Variants of a helical minibinder against the ribonuclease P protein

The target was the protein component of ribonuclease P from Leptotrichiaceae, part of the enzyme that matures the 5′ ends of transfer RNAs. The site combined a helix near its amino terminus, the end of a strand and neighbouring loops, with several tyrosines among them.

Target sequence: METIKKSEVFSVIYNKGEKIHTKYTLIFKYIYTPTFGFVASKKIGNAVVRNRLKRIFREVVRLNMNKFSPYCAYVIVAKKTCSQDFETLKYEKIEKDILLGLKRHEKNFNKDNKNISKSHKK

Starting minibinder, 77 residues: NLSPSQRKIRDNFQREFAKQKSVEGVIAFLEESLASFRQMAATATDPSDKAFAEKLVALTEEMLANFKEVLKELKSQ

Here is the predicted structure of the unmutated complex.
């Protein structure tokens, strides 16, 4: 169990974390013990809408855990586009959106900083 | 593609990292791990094992730097 409150960790993540922009989410990623936060502000919708979005985000993570770094904490924040498109949003659309964002971010990170997850083969 | 023994080392590192309860605990764990991985890199005879150990050194160094920054931010408030 984490001894430091999540709100304190979130402040560090929001200020220092890498940001991954997708159509429906803003994902904060920071090197930390693995944990996940899911955020949908009141501007996104009522409690039913917000809880459904957070549930979808949890399910995306659960079913795709191997796509997330085991050395990082993530906070997945719903964008206003979730509210605008809510009636047509399905799990699969959000899953594709998030995974594409992660994949694009990994390419940029590996190119610029280090190549731990990639090794050259001749 | 990691060998079975390399995968065991990586999996143990990931598991022990995830168990840490405090930022100070993480830092202590990473410092100990870094020393161990540096020794592995220095003593490896197989090129694959040396490359594996060197990647763990680089990863651990980056993680350690980030957790020291987290500690600094938490102490500032």

All structures and binding outcomes here were computed, and none was tested by experiment.

In the starting model, the binder's first helix lay against the target loops carrying Tyr32 to Pro34, Pro70 and Tyr71. Its third helix ran from the target's Tyr71 across Ile31 and Tyr30 to the amino-terminal helix, and its second helix touched the target's Ile4. Each mutation was made in the binder, on the best design so far, and judged against it.

The first design carried p.Val70Trp, in the third helix, where the valine had rested against the target's Tyr30. It was predicted to bind far more loosely than the start, which was retained. The model could not place the variant reliably, so there were no new contacts to read. Probably the indole was too large for a space that suited valine.

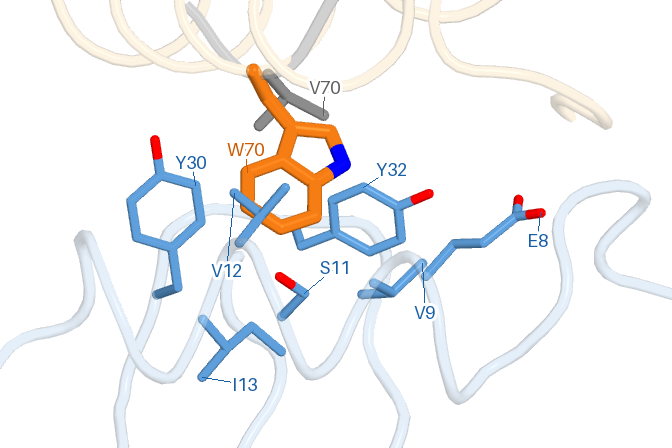
The p.Val70Trp variant laid onto the earlier pose near target Val12, Tyr30 and Tyr32, with the old side chain gray, the new one orange and target residues blue. In every panel, a dashed line is a polar contact in that particular model; the text goes by what most predictions agree on, which may be fewer bonds.

Also in the third helix, p.Met63Leu replaced a methionine that lay against the target's Ile31 and Tyr71. This yielded a tighter predicted binder and was carried forward. The leucine kept Tyr71 but no longer reached Ile31, so the contacts alone did not explain the gain. Leucine has fewer rotatable bonds and may have filled this hydrophobic spot at a smaller cost in flexibility.

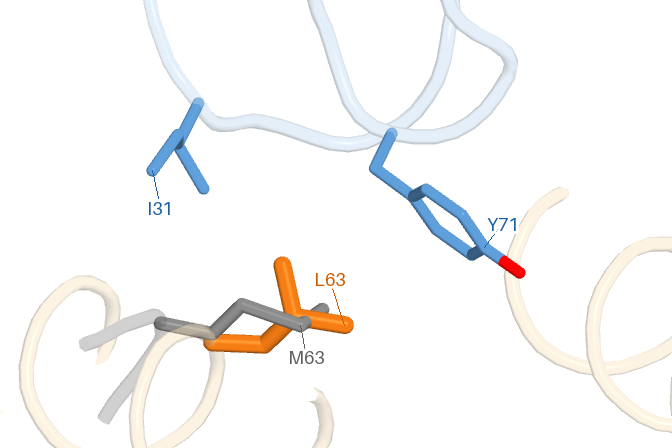
Mutation p.Met63Leu beside target Ile31 and Tyr71.

In the first helix, p.Gln14Trp changed a glutamine that touched the target's Pro70 and Tyr71 and hydrogen-bonded to the latter. Predicted binding was greatly diminished, and the mutation was dropped. No dependable arrangement of the complex emerged. Aromatic rings often stack well on proline and tyrosine, but this pose may have had no room for a rigid indole.

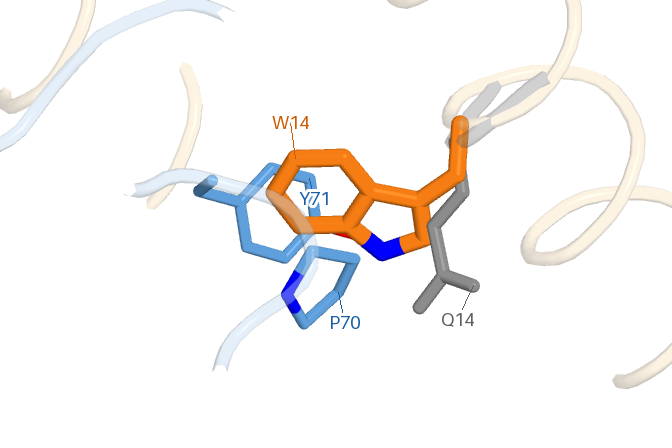
The p.Gln14Trp variant laid onto the earlier pose, with target Pro70 and Tyr71.

The mutation p.Gln14Phe put a smaller ring in place of the same glutamine, next to the target's Pro70 and Tyr71. The binder was expected to be far looser than the best design so far, so glutamine stayed. Its position on the target was again uncertain. In this background, the site seemed to prefer a flexible or polar-tipped side chain to a largely hydrophobic ring.

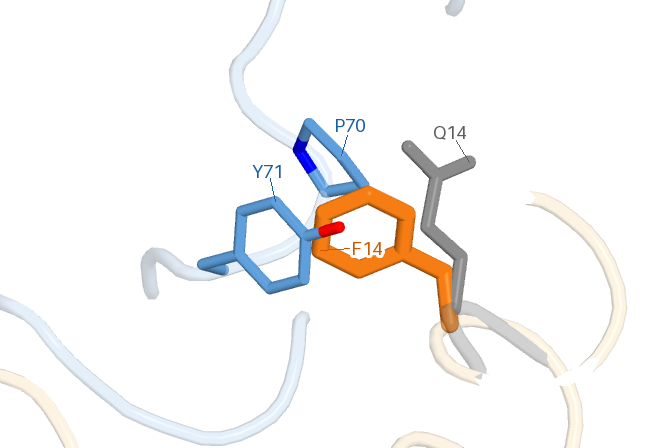
The p.Gln14Phe variant superposed on the earlier pose, with target Pro70 and Tyr71.

In the loop after the first helix, p.Lys21Tyr replaced a lysine that only grazed the target's Glu2 and Thr3. It gave a much looser binder in the prediction and was set aside. The model found no convincing placement, a larger effect than such faint contacts could explain. Perhaps the lysine's charge or its fit to the binder's own loop mattered.

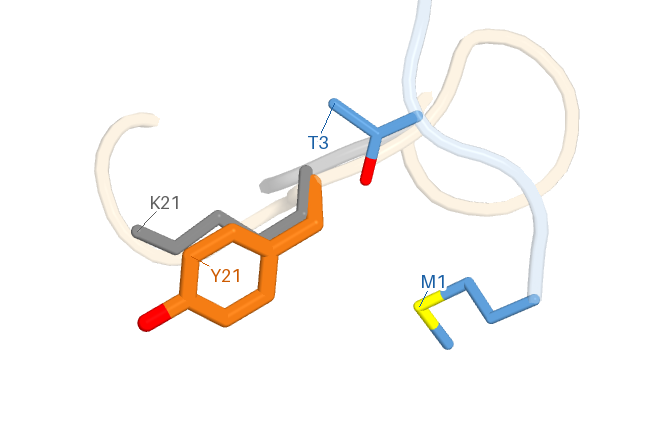
The p.Lys21Tyr variant laid onto the earlier pose near target Met1 and Thr3.

Back in the third helix, p.Phe67Leu removed a ring that leaned on the target's Tyr32. Computed binding fell sharply, and the mutation was not kept. With no reliable pose to inspect, one could only suppose that leucine gave up the aromatic contact and supplied nothing in exchange.

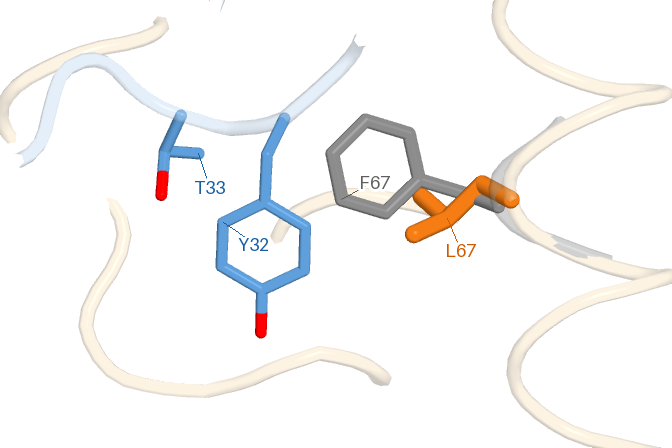
The p.Phe67Leu variant superposed on the earlier pose, with target Tyr32 and Thr33.

The mutation p.Ala18Val enlarged a first-helix alanine that sat against the target's Pro34. This binder was predicted to be looser than the best design so far, and alanine was retained. Valine touched the same proline and reached nothing new. Its branched side chain is less favorable in a helix and may also have crowded the contact.

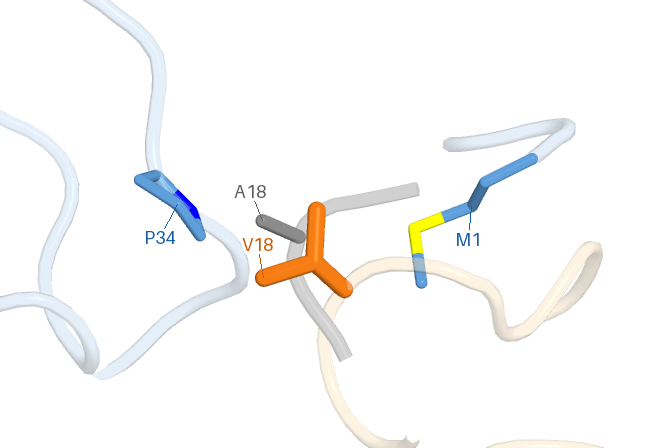
Mutation p.Ala18Val with target Met1 and Pro34.

With p.Phe67Asn, a small amide replaced the ring lying against the target's Tyr32. The result was a far tighter predicted binder, and Asn67 joined Leu63 in the best design so far. The asparagine still touched Tyr32 and added a hydrogen bond to the target's Thr33. The whole binder shifted, bringing its Leu63 onto target Ile31 and Tyr32 and its Val70 onto target Val12. In exchange, binder Phe17, Ala18 and Asn66 lost their packing against target Tyr32, Pro34 and Ile31, respectively. Since the similarly sized leucine had fared badly, the gain probably came from polar pairing with this loop and the accompanying repacking, rather than from smaller size alone.

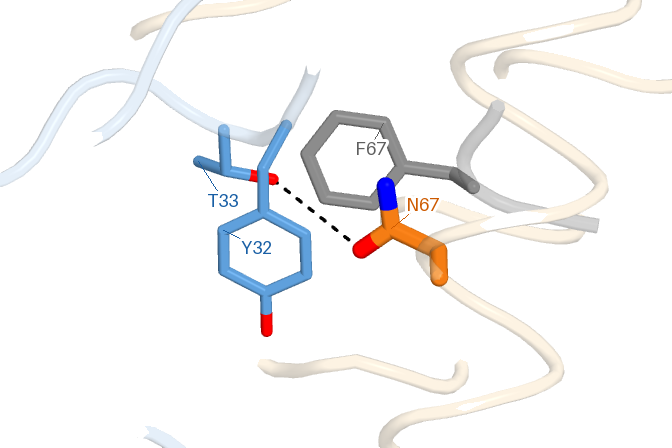
Mutation p.Phe67Asn beside target Tyr32 and Thr33.

In this shifted pose, p.Gln14Tyr replaced the glutamine that still touched and hydrogen-bonded to the target's Tyr71. Predicted binding was about the same, and glutamine was kept. The tyrosine lay against target Pro70 and Tyr71 without the hydrogen bond, while binder Phe13 lost contact with Tyr71, so gains and losses may have cancelled. Either its hydroxyl or the new pose could explain why this ring was tolerated when the earlier ones were not.

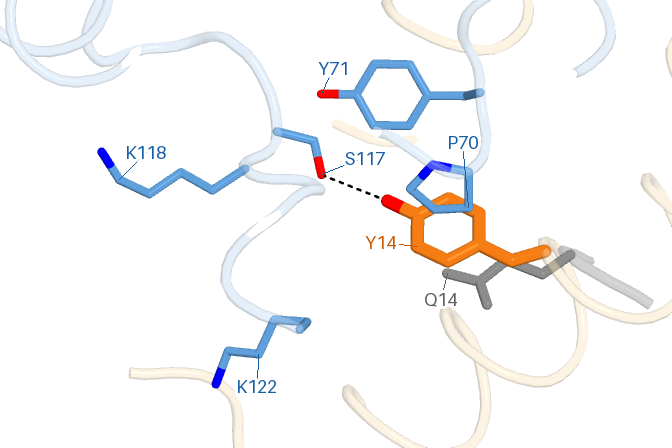
Mutation p.Gln14Tyr with target Pro70, Tyr71, Ser117, Lys118 and Lys122.

The mutation p.Leu63Thr altered the leucine now nestled among the target's Ile31, Tyr32 and Tyr71. The modelled binder was far looser than the best design so far, and leucine stayed. The variant had no trustworthy pose. Threonine is short, partly polar and a poorer helix former, and it probably could not cover this hydrophobic patch.

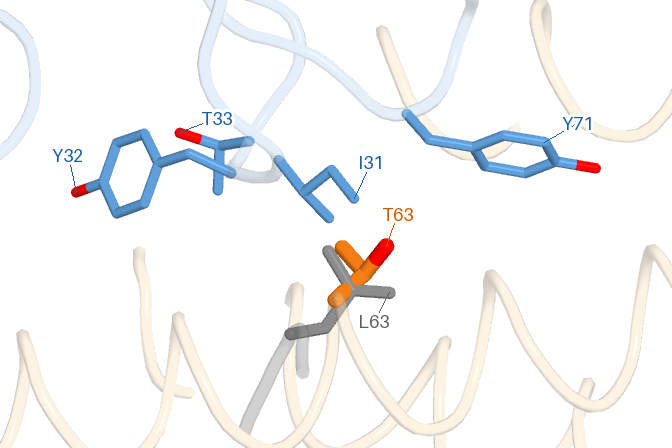
Mutation p.Leu63Thr among target Ile31, Tyr32, Thr33 and Tyr71.

At the binder's amino terminus, p.Leu2Lys changed a loop residue with no persistent target contact. It yielded a roughly equivalent binder in the prediction and was not adopted. The lysine found no lasting partner either, as might be expected outside the interface.

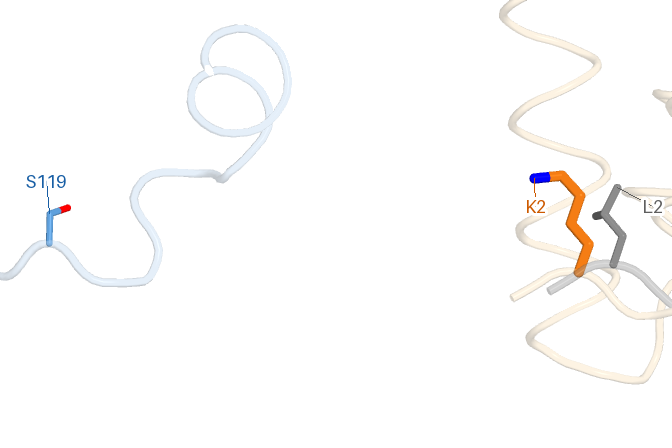
Mutation p.Leu2Lys with target Ser119.

In the second helix, p.Val26Arg lengthened a residue that had only brushed the target's Thr33. Predicted binding was enhanced, and the arginine was carried forward. It lay along target Tyr32 and Thr33 and hydrogen-bonded to Tyr32, while binder Asn67 switched its hydrogen bond from Thr33 to the backbone of Tyr32. Binder Gln14 lost its hydrogen bond to target Tyr71, and binder Phe17 left target Pro34. A closer hold around Tyr32 apparently outweighed those losses.

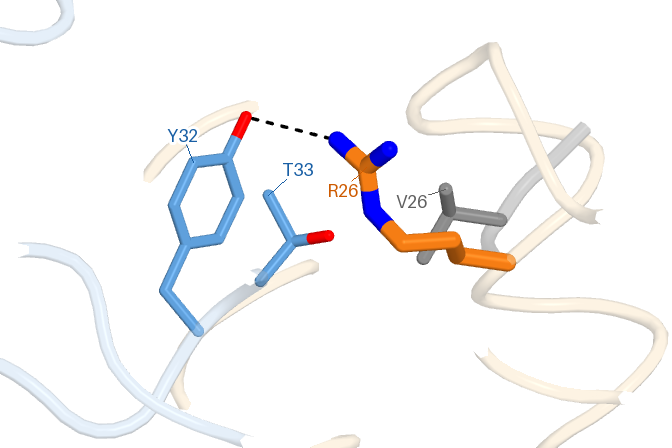
Mutation p.Val26Arg beside target Tyr32 and Thr33.

Next, p.Arg26Ile exchanged that arginine, with its contacts to the target's Tyr32 and Thr33, for a branched hydrophobic residue. The binder was predicted to be far looser, so arginine remained. Isoleucine touched only Thr33, and binder Asn67 lost its bond to the Tyr32 backbone. The hydrogen bond from binder Gln14 to target Tyr71 returned, as did the contact of binder Phe17 with target Pro34, but these did not compensate. The position seemed to need both reach and a polar tip.

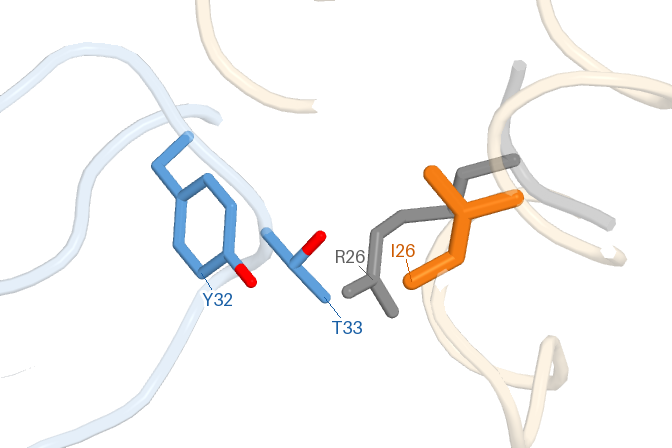
Mutation p.Arg26Ile with target Tyr32 and Thr33.

The mutation p.Asn67Trp replaced the asparagine that touched the target's Tyr32 and bonded to its backbone. This produced a much looser computed binder and was discarded. The model could not settle on a pose. An indole was probably too bulky so near the target's main chain and unable to reproduce the amide's hydrogen-bond geometry.

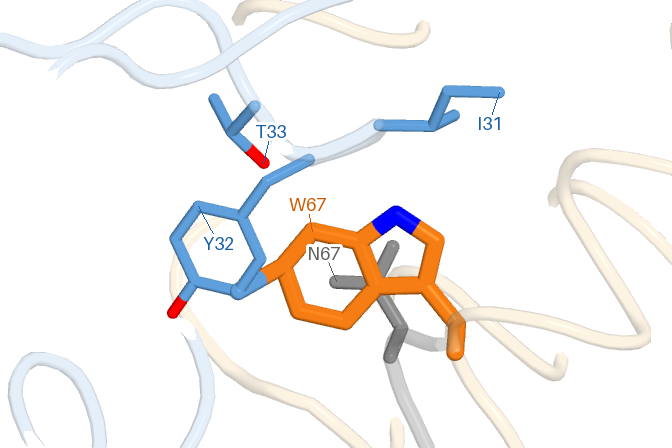
Mutation p.Asn67Trp near target Ile31, Tyr32 and Thr33.

With p.Leu63Arg, a long charged residue took the leucine's place against the target's Ile31, Tyr32 and Tyr71. Modelled binding was severely diminished, and leucine was again retained. No reliable complex was obtained. Burying a charge among these side chains would likely be costly, consistent with the better showing of both methionine and leucine here.

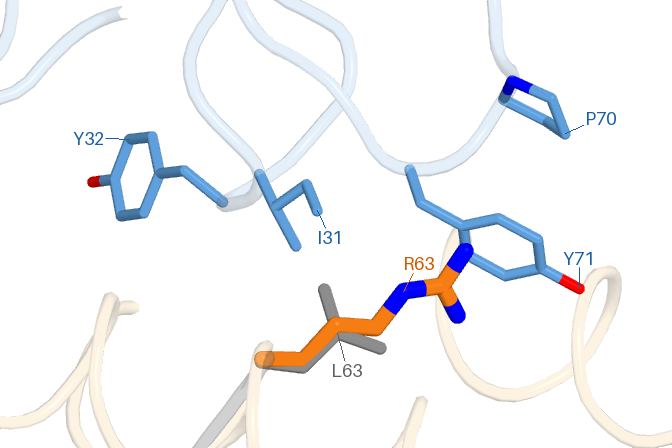
The p.Leu63Arg variant laid onto the earlier pose, with target Ile31, Tyr32, Pro70 and Tyr71.

Farther along the third helix, p.Glu69Tyr changed a glutamate that had formed a salt bridge with the target's Lys16 at the start but now only skimmed Val12, Lys16 and Tyr30. The binder was predicted to be on par with the best design so far, which stood. The tyrosine packed against Val12 and Lys16, and binder Leu59 reached target Ile116, while binder Glu73 lost target Glu8. Extra packing at this edge seemed to bring little net benefit.

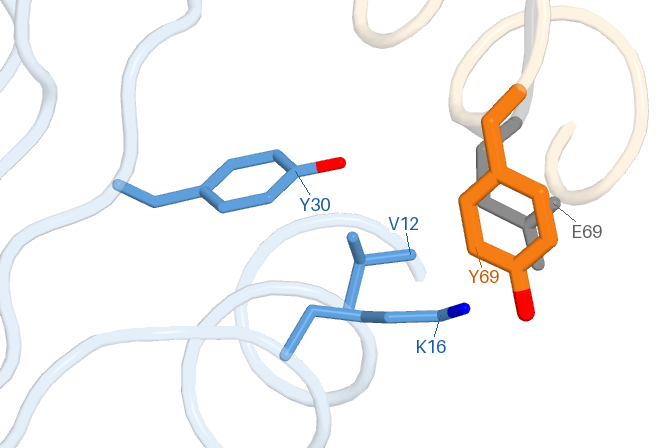
Mutation p.Glu69Tyr with target Val12, Lys16 and Tyr30.

A helical turn away, p.Glu73Ala shortened a glutamate that rested on the target's Glu8 and Val12. It yielded a binder of about equal predicted strength and was not taken up. Alanine scarcely reached either residue. The lost packing may have been worth little, or been offset by removing a negative charge near Glu8.

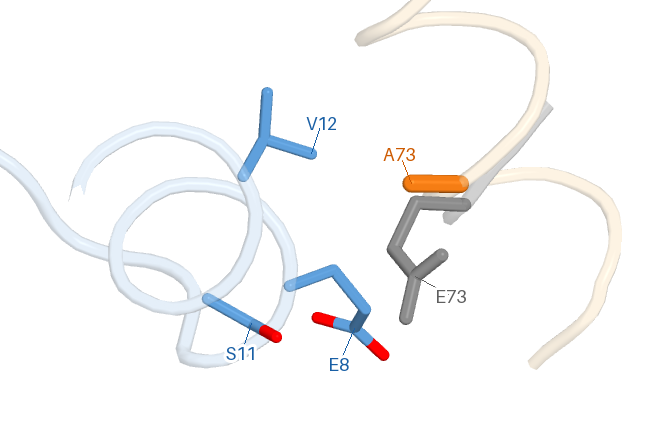
Mutation p.Glu73Ala with target Glu8, Ser11 and Val12.

The best design overall combined p.Val26Arg, p.Met63Leu and p.Phe67Asn. It had a confidently modelled interface and was predicted to bind far better than the start.

Final sequence: NLSPSQRKIRDNFQREFAKQKSVEGRIAFLEESLASFRQMAATATDPSDKAFAEKLVALTEELLANNKEVLKELKSQ

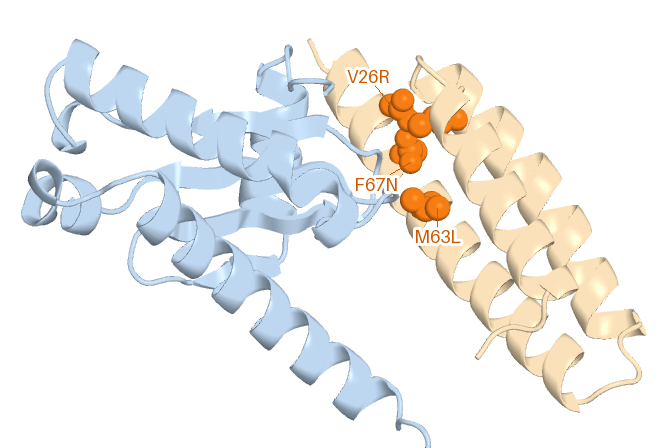
The whole final complex, with the target pale blue, the binder pale orange and the side chains that differ from the start as orange spheres.

Taken together, the predictions favored a binder centred on the target's Ile31, Tyr32 and Tyr71. Binder position 63 met this patch and did best with leucine, while threonine and arginine were poorly tolerated. Beside it, the target's Tyr32 loop rewarded polar partners of suitable length: a compact asparagine at binder position 67 to bond to the backbone, and a long arginine at position 26 to reach in from the second helix. Around this centre, binder Phe13, Gln14, Phe17 and Leu59 enclosed target Tyr71, and binder Asn66 hydrogen-bonded to target Tyr30 and the Ile31 backbone, although of these only position 14 was varied. Glutamine or tyrosine served there, whereas phenylalanine and tryptophan fared badly before the pose shifted.

The predictions also favored keeping the binder's small Ala18 and Val70 and its loop residue Lys21, and avoiding leucine or tryptophan at position 67 and short hydrophobic residues at position 26. The substitutions tried at binder positions 2, 69 and 73 made little difference to predicted binding.